Interviewer: How does a nanobody grip a helical surface that mixes greasy side chains with charged ones? Our target is an SMP domain-containing protein from Sordariomycetidae, possibly just one domain of it.

The target sequence: MSTTEQQQLPSREELQQRAVEGHPITTDEVSKIAKTEAELTDGRGPIAGGVAATAQSLKAKQEHFIEVASEVSHKPVNEVTREDAAAVESAEARLLGHRPPKGSTAATIQSIADKNERLMSETKEES

The starting nanobody: QVQLQESGGGLVQAGGSLRLSCAASGNIFSIFPMGWYRQAPGKEREFVAAILGENLIDYADSVKGRFTISRDNAKNTVYLQMNSLKPEDTAVYYCASFLPYYWGQGTQVTVSS

Backbone model:
Amino acid sequence: MSTTEQQQLPSREELQQRAVEGHPITTDEVSKIAKTEAELTDGRGPIAGGVAATAQSLKAKQEHFIEVASEVSHKPVNEVTREDAAAVESAEARLLGHRPPKGSTAATIQSIADKNERLMSETKEES
Amino acid sequence: QVQLQESGGGLVQAGGSLRLSCAASGNIFSIFPMGWYRQAPGKEREFVAAILGENLIDYADSVKGRFTISRDNAKNTVYLQMNSLKPEDTAVYYCASFLPYYWGQGTQVTVSS
Repeated sequence: MSTTEQQQLPSREELQQRAVEGHPITTDEVSKIAKTEAELTDGRGPIAGGVAATAQSLKAKQEHFIEVASEVSHKPVNEVTREDAAAVESAEARLLGHRPPKGSTAATIQSIADKNERLMSETKEES
Repeated sequence: QVQLQESGGGLVQAGGSLRLSCAASGNIFSIFPMGWYRQAPGKEREFVAAILGENLIDYADSVKGRFTISRDNAKNTVYLQMNSLKPEDTAVYYCASFLPYYWGQGTQVTVSS
């Protein structure tokens, strides 16, 4: 239909912003992007470094972050470790493209882990 | 884009209670932290409480035992129940979600002696 609303791909920046704002990039959205990109390239399919590849990469980073964070979120709070915080930090940094700041998921888990470590140190001194 | 709206602030006597609410727009994953920060006049903004999912909750030492953070997953809303309020709790309280990128406009809490 209308050529005034040309089929357009989201920008890589728009996709990144959505991903870091916690809006899921879905399989259906990736498929629609790939189809649109293929139509714009005369049916050659997705291209390396293209918008579809970016969307797939961000989707994978979101899913990995959610998986790692979800595993930690189900632990009893007193069992959260610095290793848990490091794993979440790695996944979150890959999604963000930079080190997670204060207030982030990783920072929250790190704070809890540090408190647990202080309690563990007190227990070790008794034994 | 996520938008955060705080409510529930006001003037209260020392020893009193208030409940703050923060409603987030849009669909967001419950595993992303939501939390509360506060800023008193002339001071830096400081951490108050955060909740990640349903079970991982962290509090600043200054509010532990007096404040309770909770989350309503269905409404995408986070609450801060503030009990045993002290004049030192007087501040603008900000809701935050997903890194410090998203801050609410703030709601004033004033605790009179």

Designer: It has to cover the greasy patches while leaving polar groups with partners or water. Every structure and outcome here is computed, not measured. Numbering runs sequentially along each chain and follows no antibody scheme. Each step is compared with the baseline, the best design so far.

Interviewer: Predict how N27R with Y102R affects complex formation.

Designer: It is predicted to be about unaffected, so the baseline stays. In CDR1, Arg27 rests against target Pro24, but in CDR3, Arg102 loses the tyrosine's hydrogen bond and packing with target Glu21. Gain and loss may cancel.

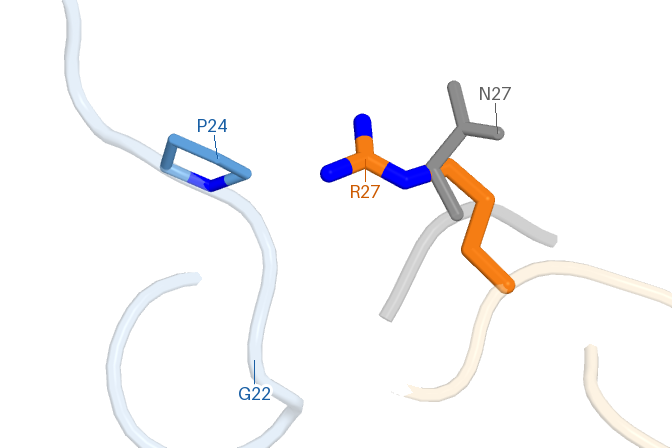
N27R beside target Gly22 and Pro24, with the old side chain gray, the new one orange and target residues blue. The close-ups each come from a single predicted structure, whose polar contacts are dashed; some don't hold up in repeat predictions, and the text doesn't count them.

Interviewer: Is my colleague right that L56D with L99K binds more poorly?

Designer: Yes, far more poorly in the prediction. CDR2's Leu56 lies against target Val72, Ser73 and Val77, and CDR3's Leu99 against target Leu96. With both charged, no reliable pose emerges. Burying charge is probably costly, though the swaps aren't separated.

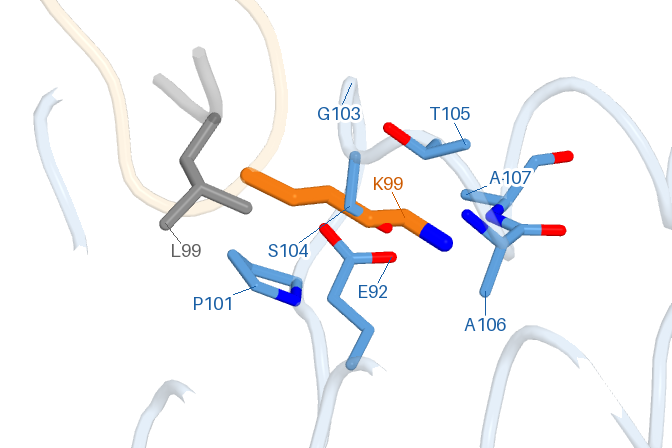
L99K laid onto the earlier pose, near target Glu92 and Thr105.

Interviewer: Does I28S tend to improve or spoil binding?

Designer: It is predicted to spoil it. Ile28 in CDR1 only grazes target Gly22, yet the serine variant has no dependable pose. That contact hardly explains the loss.

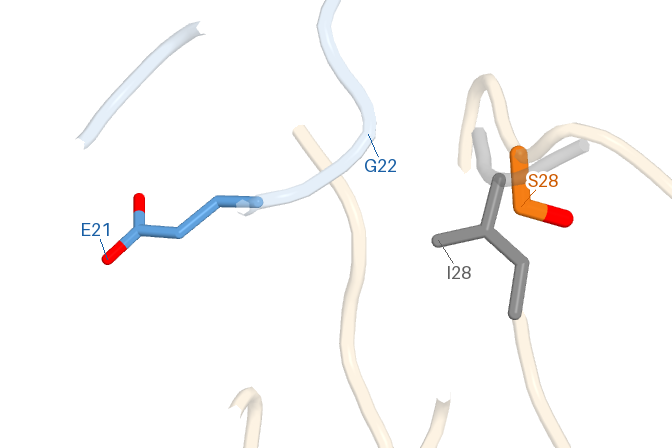
I28S near target Glu21 and Gly22.

Interviewer: Suppose we introduce L56W. What happens?

Designer: Binding is expected to weaken greatly, and the placement becomes uncertain. Tryptophan is hydrophobic too, but its rings may not fit leucine's place between the target's valines.

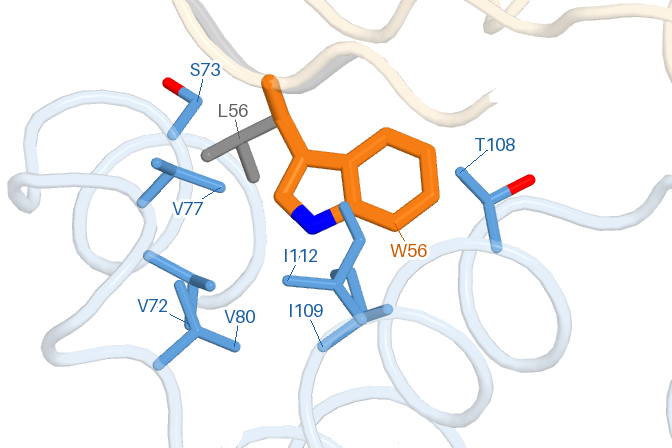
L56W laid onto the earlier pose, near target Val72, Ser73 and Val77.

Interviewer: True or false: Y59F with F98L outperforms the baseline.

Designer: False, it is predicted to fall far short, without a trustworthy pose. Tyr59 in CDR2 makes a backbone hydrogen bond to target Lys115, which phenylalanine could also make, and Phe98 in CDR3 has no consistent target contact. The contacts leave this unexplained.

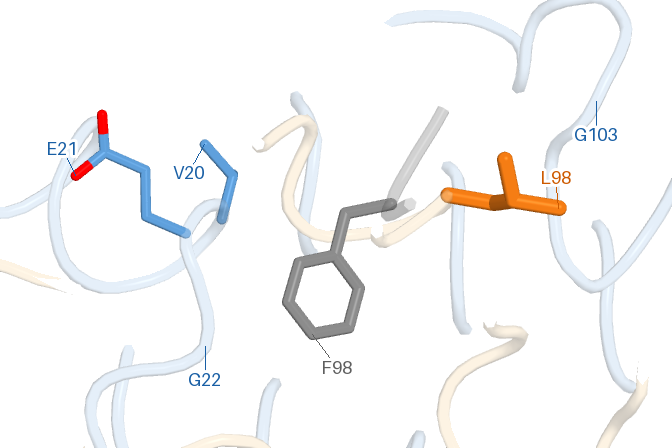
F98L near target Val20, Glu21 and Gly103.

Interviewer: Does D58R with Y59W make a weaker binder?

Designer: Yes, much weaker as modelled, with no settled pose. Asp58 in CDR2 hydrogen-bonds to target Ser111, leans on Ile112 and forms a salt bridge with Lys115. Arginine would plausibly repel that lysine, though the bulkier Trp59 may contribute.

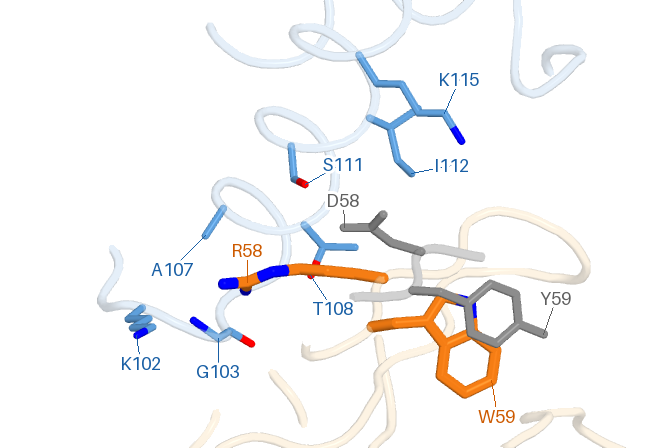
D58R and Y59W near target Ser111, Ile112 and Lys115.

Interviewer: Predict the effect of L56I on complex formation.

Designer: It is predicted to be strongly disfavoured, again with no reliable pose. Isoleucine matches leucine in size but branches closer to the backbone. Taken with aspartate and tryptophan, this suggests that the target's Val72 and Val77 patch selects for leucine's shape.

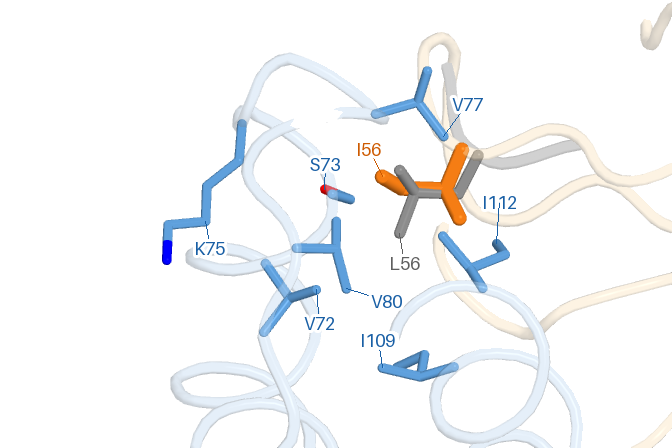
L56I near target Val72, Val77 and Ile109.

Interviewer: My colleague thinks F32V with P100D binds more poorly. Do you?

Designer: Yes, the prediction agrees. Phe32 in CDR1 sits against target Gly22 and Phe65, while valine makes no lasting contact. Binder position 100 has none before or after, so losing the ring is the likelier cause.

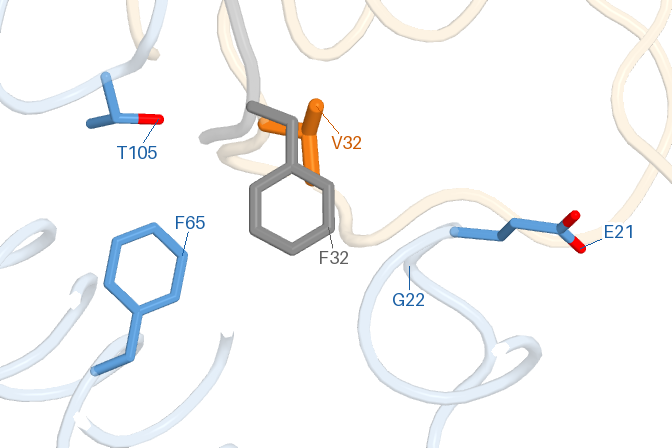
F32V near target Gly22 and Phe65.

Interviewer: Does L99E improve or spoil binding?

Designer: It is predicted to improve it, and becomes the baseline. Glu99 gives up packing on target Leu96 and approaches the like charge of Glu92, which doesn't explain a gain. Changes in CDR1 might: Ile31 picks up target Ser70 and Phe32 picks up Glu21, although Phe29 leaves Ile66.

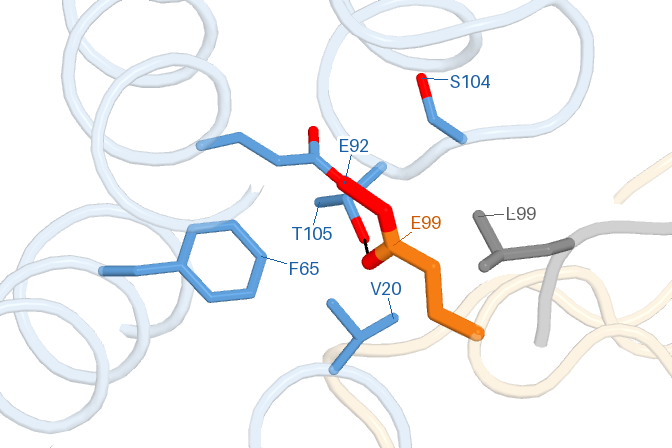
L99E near target Glu92 and Ser104, with the old binder laid onto the new pose.

Interviewer: Suppose F29N and N55R go in together.

Designer: Predicted binding improves, and both are kept. In CDR1, Asn29 trades the ring's packing on target Gly22 for a glancing touch on Ile66. In CDR2, Arg55 brushes the target from Ser73 to Val77, more widely than asparagine does. Such light contacts don't reveal which swap helps.

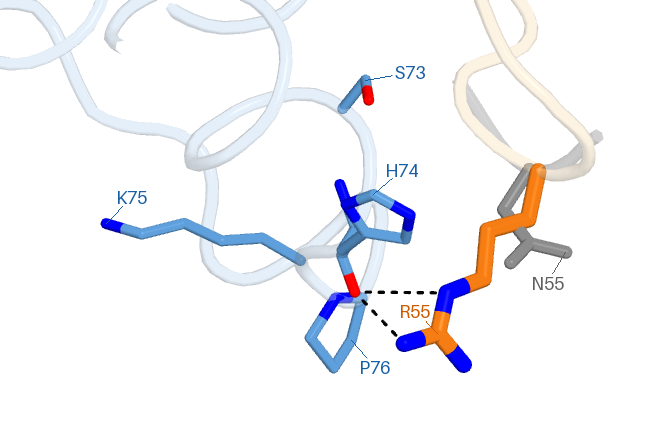
N55R near target Ser73, His74, Lys75 and Pro76.

Interviewer: True or false: E99G beats the baseline.

Designer: False, the two are predicted to roughly tie, so Glu99 stays. Glycine removes the charge near target Glu92 and just skims Val20 and Glu21. The earlier gain apparently doesn't require an acid.

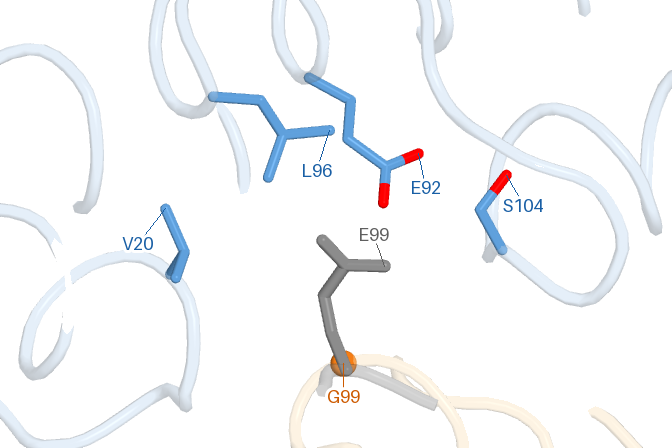
E99G near target Val20, Glu92 and Leu96.

Interviewer: Does L52V with I57T weaken the binder?

Designer: No, it is predicted to be stronger, and this pair of CDR2 swaps is carried forward. Val52 keeps target Thr105 and Thr108 but releases Ile109, which binder Leu56 takes up while leaving Val80. Thr57, like isoleucine, only brushes target Val77 and Ile112. Binder Asn29 and Glu99 settle against target Ile66 and Pro101 respectively, while Phe32 loses Glu21. The smaller pair may let the loops seat better.

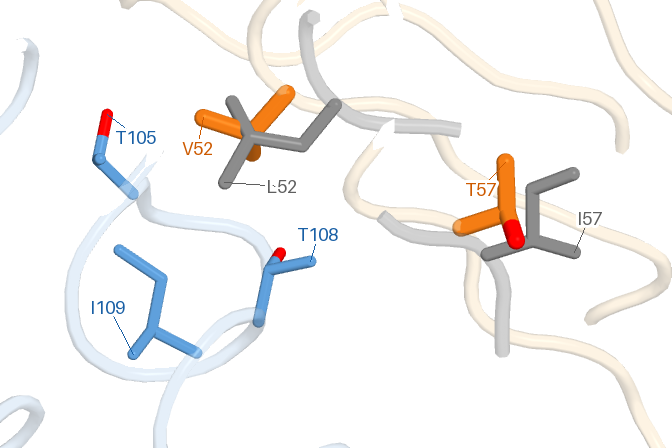
L52V and I57T with target Thr105, Thr108 and Ile109.

Interviewer: Predict complex formation with I31L and P33L.

Designer: It is predicted to be heavily disfavoured, with no dependable pose. In CDR1, Ile31 lies against target Phe65, Ala69 and Ser70, its backbone hydrogen-bonded to Thr105, and Pro33 meets target Ser104 and Thr105. Either leucine could upset that close fit.

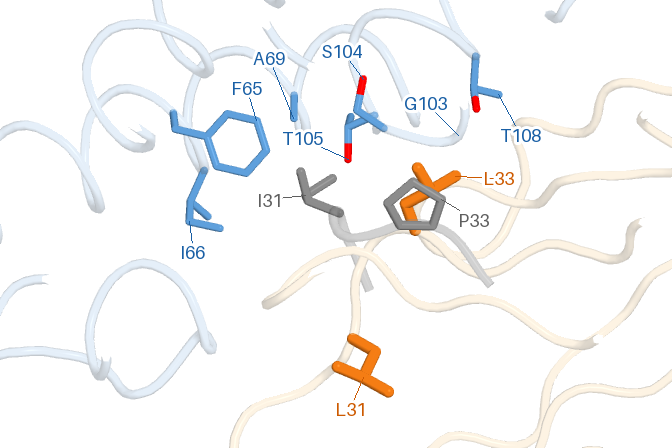
P33L and I31L near target Phe65, Ala69 and Thr105.

Interviewer: My colleague expects P33H to bind more poorly. Your opinion?

Designer: No, predicted binding is comparable, and the baseline stands. His33 keeps proline's contacts and adds hydrogen bonds to target Thr105 and Thr108, but the pose shifts. Binder Phe32 gains target Ala69, Ser70 and Ser73, while Ile31 loses Phe65 and Ala69, and Asn29 loses Ile66. The exchange seems even.

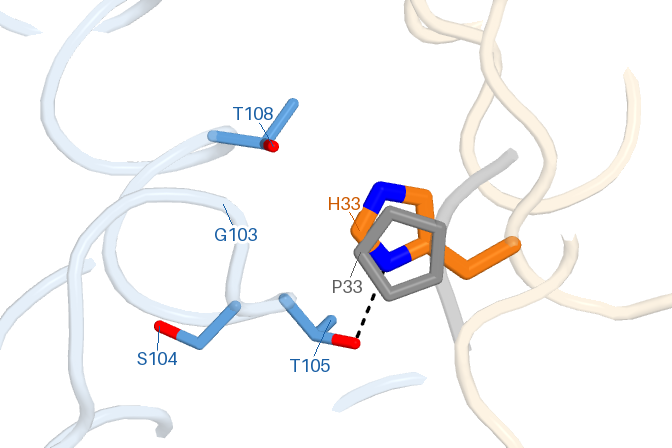
P33H near target Ser104, Thr105 and Thr108.

Interviewer: Does I28L improve or spoil things?

Designer: Neither, by the prediction, so Ile28 remains. Both side chains skim target Glu21 and Gly22. Given the serine result, hydrophobic bulk may matter here more than branching, perhaps by supporting the loop.

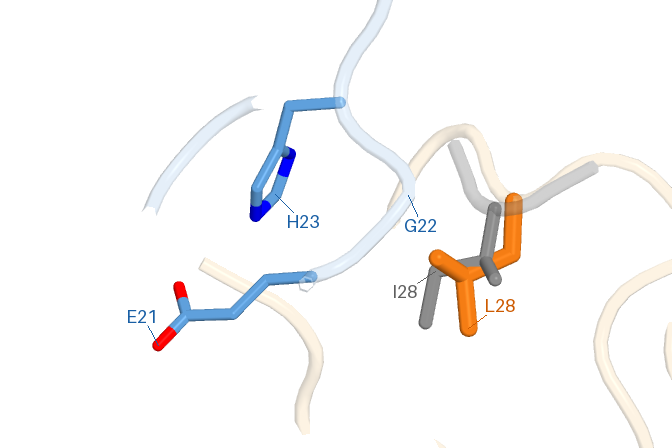
I28L near target Glu21, Gly22 and His23.

Interviewer: Suppose we make P33A.

Designer: Binding would likely improve, and this is the new baseline. Ala33 still touches target Thr105 and now hydrogen-bonds to it through the backbone. Binder Phe98 takes over target Ser104, Val2 reaches Glu21, and Glu99 hydrogen-bonds to His98. Replacing proline frees a backbone NH, and alanine may be small enough to use it without the shift histidine brings.

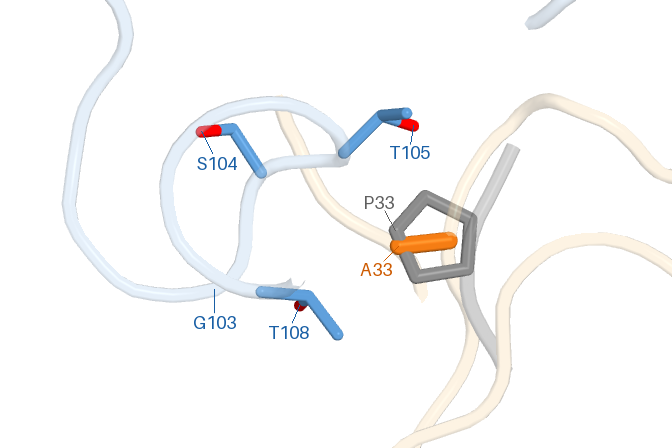
P33A near target Ser104, Thr105 and Thr108.

Interviewer: True or false: T57I with P100F outperforms the baseline.

Designer: False, it is predicted to do far worse. Both positions touch the target only lightly, before and after. Yet binder Asn27 loses its hydrogen bond to target His23, and Asn29 loses its backbone bond to Gly22 and its packing on Ile66. Phe100, beside target Val20 and Glu21, may dislodge CDR1, but neither swap is isolated.

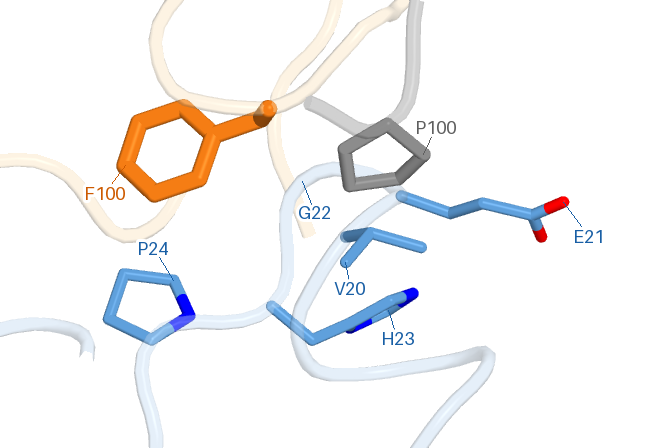
P100F near target Val20, Glu21 and Gly22, with the old binder laid onto the new pose.

Interviewer: Which design comes out best?

Designer: The one carrying F29N, P33A, L52V, N55R, I57T and L99E. It is predicted to bind far better than the start, with a confidently modelled interface.

Its sequence: QVQLQESGGGLVQAGGSLRLSCAASGNINSIFAMGWYRQAPGKEREFVAAIVGERLTDYADSVKGRFTISRDNAKNTVYLQMNSLKPEDTAVYYCASFEPYYWGQGTQVTVSS

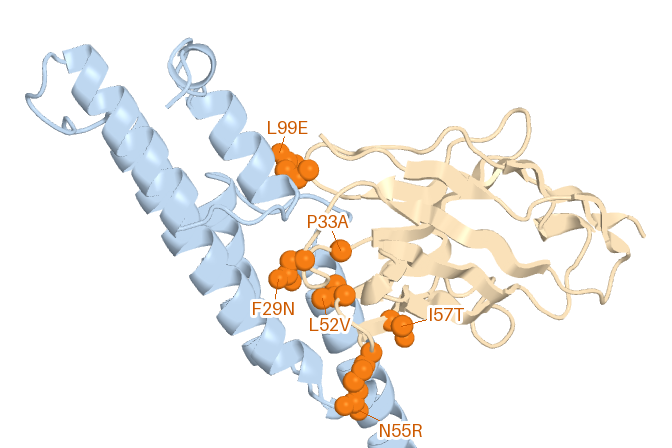
The final complex, with the target pale blue, the binder pale orange and the changed side chains as orange spheres.

Interviewer: What does this target want from a binder?

Designer: The predictions favour hydrophobic anchors ringed by polar contacts. In CDR1, they favour Ile31 and an aromatic at 32 against target Phe65 and Ile66, with a small residue at 33 offering its backbone to Thr105. In CDR2, they favour Leu56 against target Val72, Val77 and Ile109, and an acid at 58 facing Ser111 and Lys115. Around these, binder Asn27 and Asn29 hydrogen-bond to the target's Gly22 and His23 loop, Arg55 to the His74 backbone, and Tyr102 to Gln17 and Glu21. Binder position 99 accepts glutamate or glycine.

They argue against reshaping Leu56 or putting serine at 28. On evidence from paired swaps only, they also discourage reversing the charge at 58, shrinking Phe32 or adding a large ring at 100.